# Reshaping an antibody against an Actinomycetes cupin

The target is a cupin from Actinomycetes: MKTATVDTAERGRSPLGAHIRFLMSGPHGNMIHSTVPAGMVGHACHFRTIDEYWFVLAGEGEVWRRAKDGHESVTQLVPGVCVDIPLGTAFQYRCSGPAPLVFTCTAMPPWPGDDEAVLVQGPWAPQLGPGSTPPDRE

The starting antibody Fv, with heavy (HC) and light (LC) chains each numbered sequentially: VH: EVQLQESGPGLVKPSETLSLTCTVSGFSKDLYGISWVRQPPGKGLEWLGVMNEEDVALYNSVFKSRLTISKDNSKNQVSLKLSSVTAADTAVYYCARKDDDPGTLAYWGQGTLVTVSS VL: DIVLTQSPDSLAVSLGERATINCRASESLWNFNNDSLHWFQQKPGQPPKLLIYRASNRASGIPDRFSGSGSRTDFTLTISSLQAEDVAVYYCHQRIVYPLTFGGGTKVEIK

Co-folded model of the target and the binder:
């Protein structure tokens, strides 16, 4: 059995731009803590092999999604919101408030490494900013 | 077998647009993006940008105001345009393609020298 | 943008001796599965050639004297016994996030 805390978790960077901490990894999935700083707009992408579930912990933002059938939506991300990213769904996130957008992200099956995120055209121009260390959350 | 070949004028006048084409041959190109990388004489490698199979172009921020990467699927070509060139843009220009294993730029063209000169 | 800092800028090594090249990333290159850091060799007049991928794996056809090590932000390329044909410039390259970047290069010469 494993236990992790965000404060001591290893840091990384999402291929979409968010600053991440690696919370949990197992044979059936992974979990990360994602921080999207104020003003950041991530890259739009779809996944090759995984689904994701997101749960918003703090801040304000938006996610655009386009399902395989072409249905599009923009969902407001505020604490308590849960969204999914089914395999083949195009999506893009951005922080819309003055505080960072913070959410957990669970990948199923486990994140396979490079090339999982296939960049696509989204509704927003990406703004990733310089590679500064994200603030420790909470 | 995947092969890449750069083509275009070797001499470009200052203030004009540098225009190059990468022709890709082989069977697996539809899963990969093509990157452009340049190397000024005696200097290091500079990543310029990428065009992927989904028509997304991403650019090095230093060049993005002058740089356009485009794709012509009917000709299996990815093109590079760099506007308003100066002598500082004199370099060997490479196109390179990622392979799934090893997951990085495994295929490179031979490069083409572009000289910016009056 | 992730900055890759190579050291030294140039290195002179006697034939048969060890050459050590360092690359430091401004952010961790770990992606749950591997470190997304790659090494290229460029001999004079040639395009770059893939040498090491994902920090420590030799590309096909690369001699055993080349090895990569390190993780997260600190990486090393080692040539255990320098040969004349190893005179080249060596570059590290990251693919964790766009825009992709290269290190500034390390020139290796015979002392």
């Amino acid at each position: 059995m494993k236990t992790a805390t965000v404060d001591t978790a290893e840091r990384g960077r999402s291929p979409l731009g968010a600053h991440i901490r690696f919370l949990m990894s197992g044979p059936h999935g992974n979990m990360i803590h994602s921080t999207v700083p104020a003003g950041m707009v991530g890259h739009a992408c779809h996944f090759r092999t995984i689904d994701e579930y997101w749960f918003v912990l703090a801040g304000e933002g938006e996610v655009w999604r386009r399902a395989k059938d072409g249905h599009e939506s923009v969902t407001q991300l505020v604490p308590g919101v849960c969204v999914d990213i089914p395999l083949g769904t195009a999506f893009q996130y951005r922080c819309s408030g003055p505080a960072p957008l913070v959410f957990t992200c669970t990948a199923m099956p486990p994140w396979p490494g490079d090339d999982e995120a296939v960049l696509v055209q989204g509704p927003w121009a990406p703004q990733l900013g310089p590679g500064s260390t994200p603030p420790d959350r909470e | 077998e995947v092969q890449l070949q750069e083509s275009g004028p070797g001499l470009v006048k200052p203030s004009e647009t540098l225009s190059l084409t990468c022709t890709v041959s082989g069977f697996s190109k539809d899963l990969y993006g093509i990157s452009w990388v340049r190397q000024p004489p005696g200097k290091g490698l500079e990543w310029l940008g990428v065009m992927n199979e989904e028509d997304v172009a991403l650019y090095n921020s230093v060049f993005k105001s002058r740089l356009t990467i485009s794709k012509d699927n009917s000709k299996n070509q990815v093109s590079l345009k760099l506007s308003s060139v100066t002598a500082a843009d004199t370099a060997v220009y490479y196109c390179a393609r990622k392979d799934d294993d090893p997951g990085t730029l495994a295929y490179w063209g031979q490069g083409t020298l572009v000289t910016v000169s009056s | 943008d992730i900055v890759l800092t190579q050291s030294p800028d140039s290195l002179a090594v006697s034939l048969g001796e060890r050459a050590t090249i360092n690359c430091r990333a401004s952010e961790s290159l770990w992606n749950f599965n591997n470190d997304s850091l790659h090494w290229f060799q460029q001999k004079p007049g040639q395009p770059p050639k893939l040498l090491i991928y994902r920090a420590s794996n030799r590309a096909s056809g690369i001699p055993d004297r080349f090895s990569g090590s390190g993780s997260r932000t600190d990486f090393t390329l080692t040539i255990s016994s320098l040969q004349a044909e190893d005179v080249a410039v060596y570059y590290c390259h990251q693919r964790i996030v766009y825009p992709l970047t290269f290190g500034g290069g390390t020139k290796v010469e015979i002392k």

All structures and binding outcomes here are computed predictions, not measurements.

## HC E54Q and LC N33Y/V97Y

Q: HC Glu54 rests against target Val120, LC Asn33 hydrogen-bonds to the backbone of target Pro112, and LC Val97 touches target Arg13 and Pro15. What do a glutamine and two tyrosines do here?

A: The variant is predicted to bind far more weakly than the start, which remains the incumbent. No reliable pose emerges, so contacts cannot explain the loss.

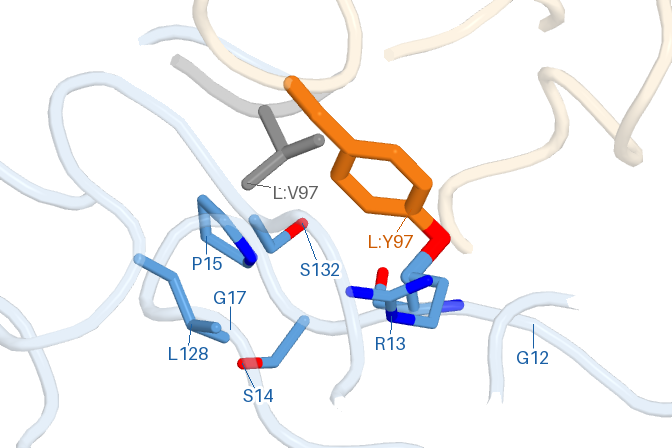
LC V97Y near target Arg13 and Pro15, with the old side chain gray, the new one orange and target residues blue. Here and below, any dashes link polar atoms that lie close in one sampled model; the text counts only contacts that most of the models share.

## LC N33V

Q: LC Asn33, in CDR-L1, lies against target Pro112 as well as bonding to its backbone. How does valine compare?

A: It is computed to be favorable and becomes the incumbent. Val33 gives up the hydrogen bond and nestles against target Pro112 and Gly113, while LC Asn31 loses its Gly113 contact. A compact nonpolar group probably suits this proline-glycine surface.

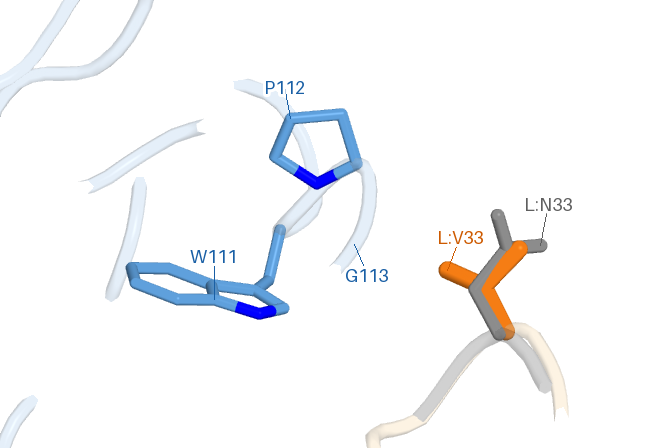
LC N33V beside target Trp111, Pro112 and Gly113.

## HC E53M and LC N31R/R95Y

Q: HC Glu53 forms a salt bridge with target Arg48 and touches Val118. LC Asn31 hydrogen-bonds to target Asp114, which LC Arg95 grazes. What if all three change?

A: Predicted binding is much weaker, and the incumbent stays. The variant's placement is uncertain. Methionine cannot keep the salt bridge, but no single replacement can be blamed.

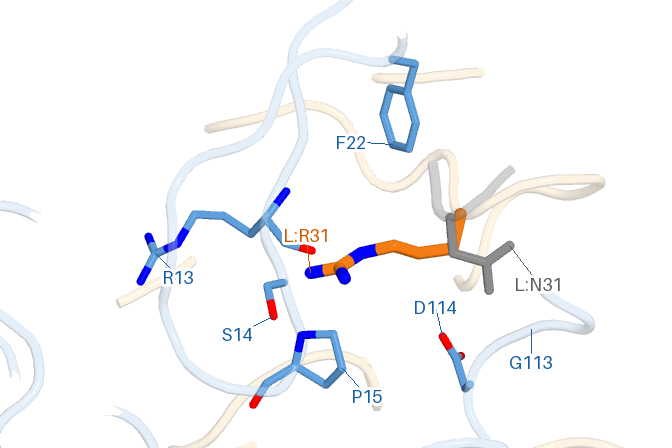
LC N31R, overlaid on the incumbent's pose, near target Pro15, Gly113 and Asp114.

## HC N52Y

Q: HC Asn52, in CDR-H2, hydrogen-bonds to the backbone of target Leu119. How does an aromatic ring fare there?

A: The replacement is computed to be strongly unfavorable. Tyr52 leans on Leu119 without the bond. Some packing appears elsewhere, but HC Glu53 loses its bridge to target Arg48, and LC Ser36 its bond to target Asp114. The added packing seems a poor trade for these polar links.

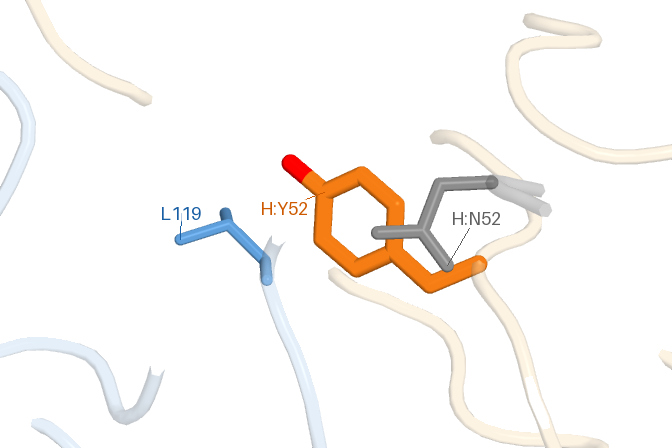
HC N52Y beside target Leu119.

## HC E53D

Q: HC Glu53 reaches from CDR-H2 to target Arg48 and Val118. What happens with a shorter acid?

A: Predicted binding is essentially unchanged, so the incumbent keeps glutamate. Asp53 makes no lasting contact with the target, suggesting that this salt bridge contributes little.

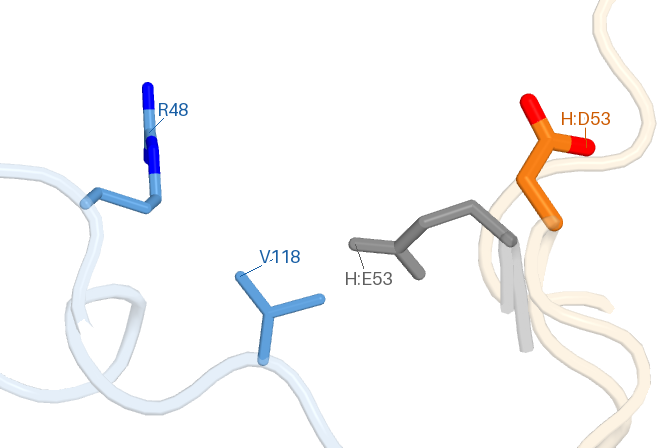
HC E53D with target Arg48 and Val118.

## HC E53Q/L58H and LC N31Y

Q: HC Glu53 pairs with target Arg48, HC Leu58 sits against target Leu119, and LC Asn31 bonds to target Asp114. What comes of glutamine, histidine and tyrosine in their places?

A: This variant is predicted to bind far more weakly and is dropped. It settles into no dependable pose, leaving the cause unresolved.

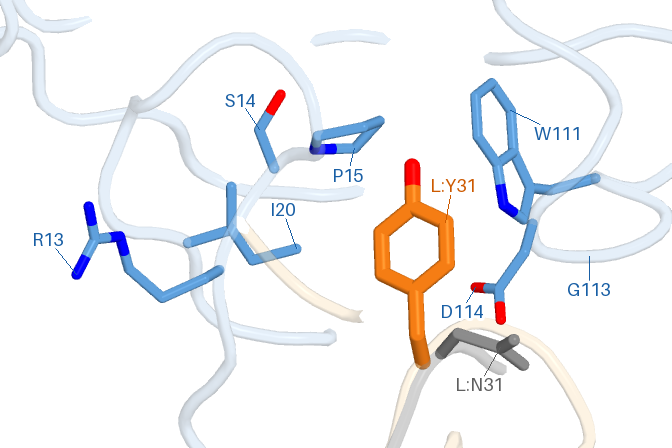
LC N31Y, overlaid on the incumbent's pose, near target Pro15, Trp111 and Asp114.

## HC Y32G and LC F32G/N34Y

Q: HC Tyr32, in CDR-H1, has no stable target contact. LC Phe32 lies among target Phe22, Ser25, Asn30, Ile32 and Trp111, while LC Asn34 only brushes target Asp114. What follows from removing two rings and adding another?

A: The variant is predicted to bind more tightly and becomes the incumbent. The pose shifts, and LC Tyr34 presses against target Gly113 and Asp114, hydrogen-bonding to the latter's backbone. LC Gly32 just skims target Phe22, and HC Gly32 remains unengaged. LC Val33 now reaches target Trp111 and HC Val56 reaches target Gln121, while HC Glu54 leaves target Val118.

A closer fit around the target's Trp111–Asp114 loop may explain the gain, though the replacements' separate shares are unknown.

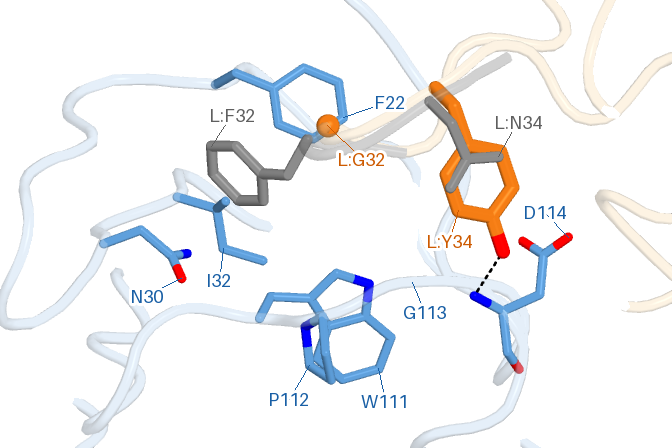
LC F32G/N34Y with target Phe22, Trp111, Gly113 and Asp114.

## LC Y98F

Q: LC Tyr98, in CDR-L3, lies against target Leu119. Does its hydroxyl matter?

A: Removing it is computed to be about neutral, and tyrosine stays. Phe98 meets Leu119 only lightly, so close contact from this position appears dispensable.

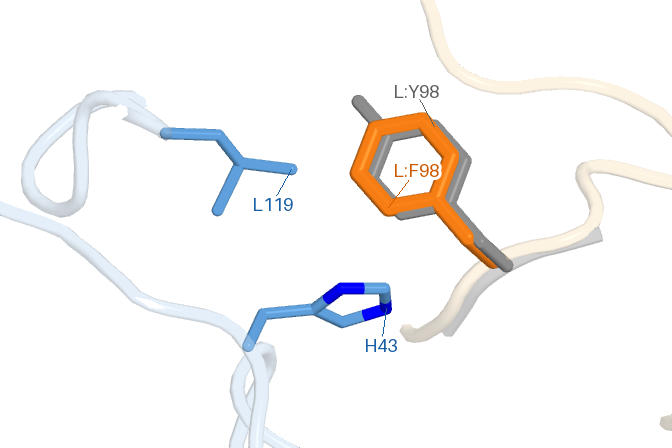
LC Y98F near target His43 and Leu119.

## LC N31D

Q: LC Asn31, in CDR-L1, hydrogen-bonds to target Asp114. What if its amide becomes an acid?

A: The result is computed to be unfavorable, and asparagine is retained. In a shifted pose, Asp31 bonds through its own backbone to target Trp111 and also bonds to the backbone of Asp114. LC Arg54 gains a salt bridge to Asp114, but LC Tyr34 and Ser36 lose their hydrogen bonds to it. Repulsion between the neighboring acids plausibly unsettles this network.

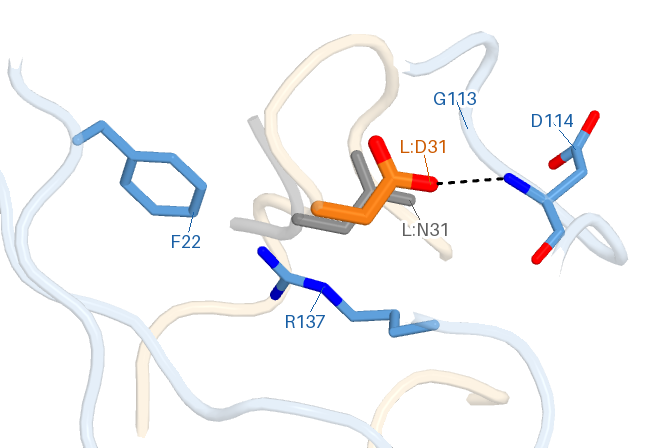
LC N31D near target Phe22, Gly113 and Asp114.

## LC S36K/I96L/Y98F

Q: LC Ser36 hydrogen-bonds to target Asp114, LC Ile96 grazes target Pro15 and Asp114, and LC Tyr98 touches target Leu119. How does a lysine fare alongside two conservative replacements?

A: Together they are predicted to bind more weakly, so the incumbent stands. Lys36 forms a salt bridge with Asp114, but LC Asn31 loses its bond there. Leu96 brushes target Arg13, and Phe98 has no persistent contact. The new charge pair may not make up for the lost hydrogen bonds, although lysine is not tested alone.

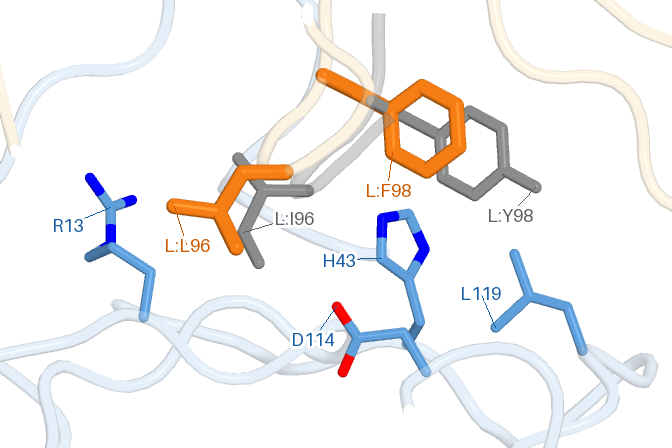
LC I96L/Y98F with target Arg13, His43, Asp114 and Leu119.

## LC N31Y

Q: The incumbent's LC Asn31 still bonds to target Asp114. What does tyrosine do as the only replacement?

A: It is computed to be highly unfavorable and is not kept. The pose moves, with Tyr31 contacting target Pro15, Trp111 and Gly113 and its backbone bonding to Trp111. LC Arg54 bridges to Asp114, but the bonds from LC positions 31 and 36 to that acid vanish, and LC Val33 leaves target Trp111 and Pro112. As with aspartate, disrupting the Asp114 network is the likely cost.

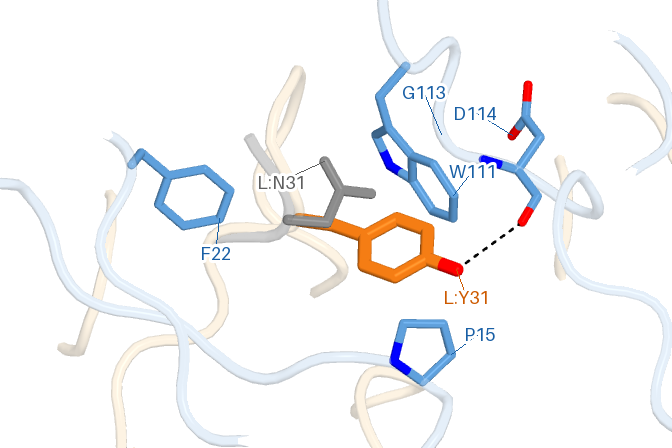
LC N31Y among target Pro15, Trp111, Gly113 and Asp114.

## LC I96L

Q: LC Ile96, in CDR-L3, makes only glancing contact with target Pro15 and Asp114. What does its isomer change?

A: Predicted binding holds about level, and isoleucine stays. Leu96 skims the same residues plus target Arg13, probably too lightly for its branching to matter.

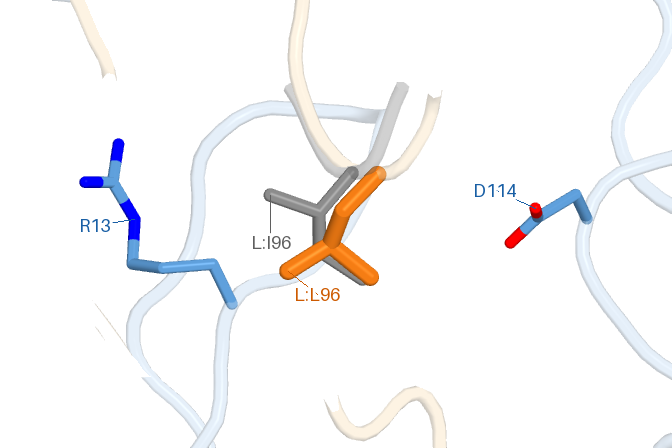
LC I96L near target Arg13 and Asp114.

## HC L58N/K98N and LC R95T

Q: HC Leu58 touches target Leu119, HC Lys98 in CDR-H3 forms a salt bridge with target Asp115, and LC Arg95 brushes target Asp114. How do smaller, neutral polar residues compare?

A: The variant is predicted to bind much more weakly and is set aside. Losing positive charge near the target's two acids could contribute, but without a trustworthy pose that remains a guess.

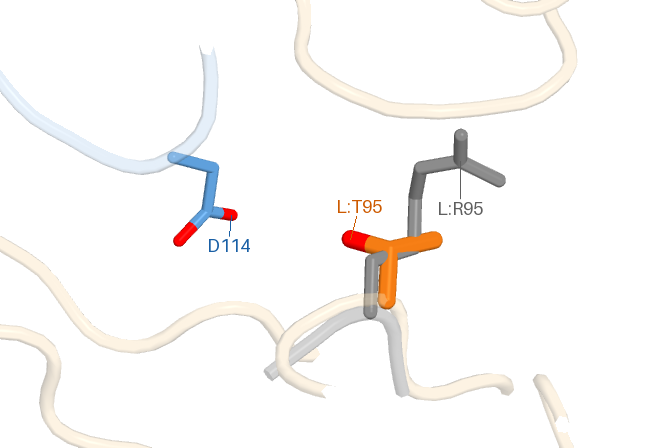
LC R95T, overlaid on the incumbent's pose, near target Asp114.

## LC G32I

Q: LC Gly32 scarcely reaches target Phe22. What happens when hydrophobic bulk returns?

A: Computed binding is about the same, so glycine remains. The isoleucine settles against target Phe22 and Trp111, while LC Val33 loses its Trp111 contact. One contact may simply substitute for another.

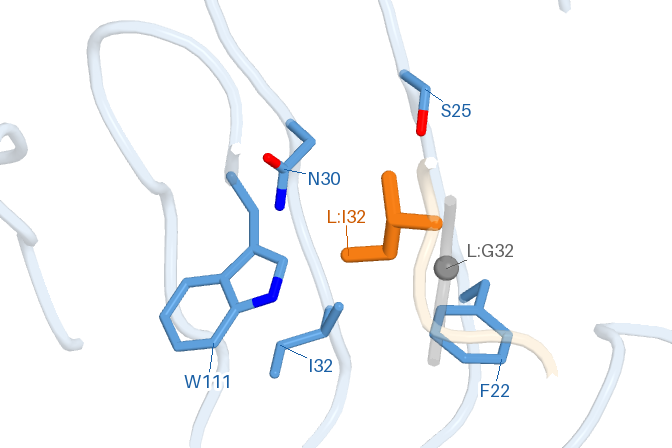
LC G32I near target Phe22, Ile32 and Trp111.

## HC N52I

Q: HC Asn52 bonds to the backbone of target Leu119. How does a nonpolar residue of similar size fare?

A: This replacement is computed to be very unfavorable, and the incumbent holds. Ile52 touches Leu119 without hydrogen-bonding, the pose shifts, and HC Val56 loses its Leu119 contact. Taken with tyrosine's result, this suggests that the backbone bond matters more than hydrophobic contact here.

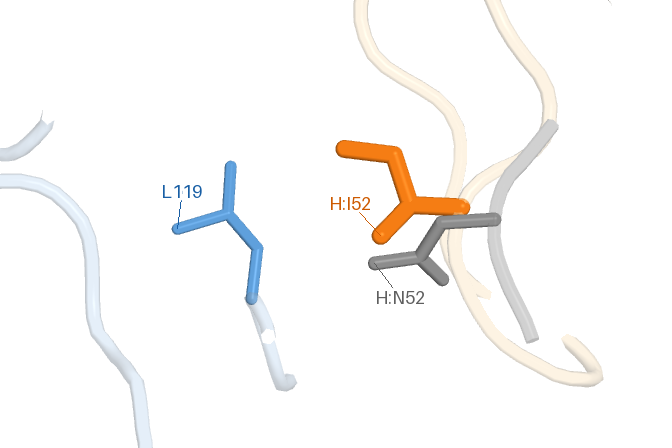
HC N52I beside target Leu119.

## The final design

The overall best carries HC Y32G and LC F32G/N33V/N34Y. It has a confidently modelled interface and is predicted to bind far more tightly than the start.

Its sequence: VH: EVQLQESGPGLVKPSETLSLTCTVSGFSKDLGGISWVRQPPGKGLEWLGVMNEEDVALYNSVFKSRLTISKDNSKNQVSLKLSSVTAADTAVYYCARKDDDPGTLAYWGQGTLVTVSS VL: DIVLTQSPDSLAVSLGERATINCRASESLWNGVYDSLHWFQQKPGQPPKLLIYRASNRASGIPDRFSGSGSRTDFTLTISSLQAEDVAVYYCHQRIVYPLTFGGGTKVEIK

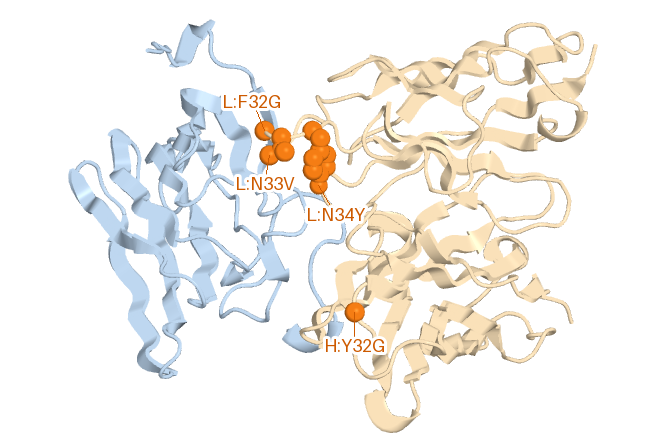
The final complex, with the target pale blue, the binder pale orange and side chains that differ from the start as orange spheres.

## What this target wants

The predictions favor small, neutral hydrogen-bonding side chains at two anchors: HC Asn52 on the backbone of target Leu119, and LC Asn31, probably with Ser36, on target Asp114. Along the target's Trp111–Asp114 loop, they favor compact, nonpolar LC Val33 and, in combination with glycines at HC and LC 32, aromatic LC Tyr34.

The best design also keeps nonpolar HC Val56 and Leu58 against target Leu119, and salt bridges from HC Lys98, LC Glu27 and LC Arg72 to target Asp115, Arg13 and Glu10, respectively. None of these is tested alone. HC 53 and LC 32, 96 and 98 tolerate the single replacements tried.

The predictions argue against an acid at LC 31 beside target Asp114, and against trading either anchoring asparagine for a bulky or hydrophobic residue, even one that adds packing.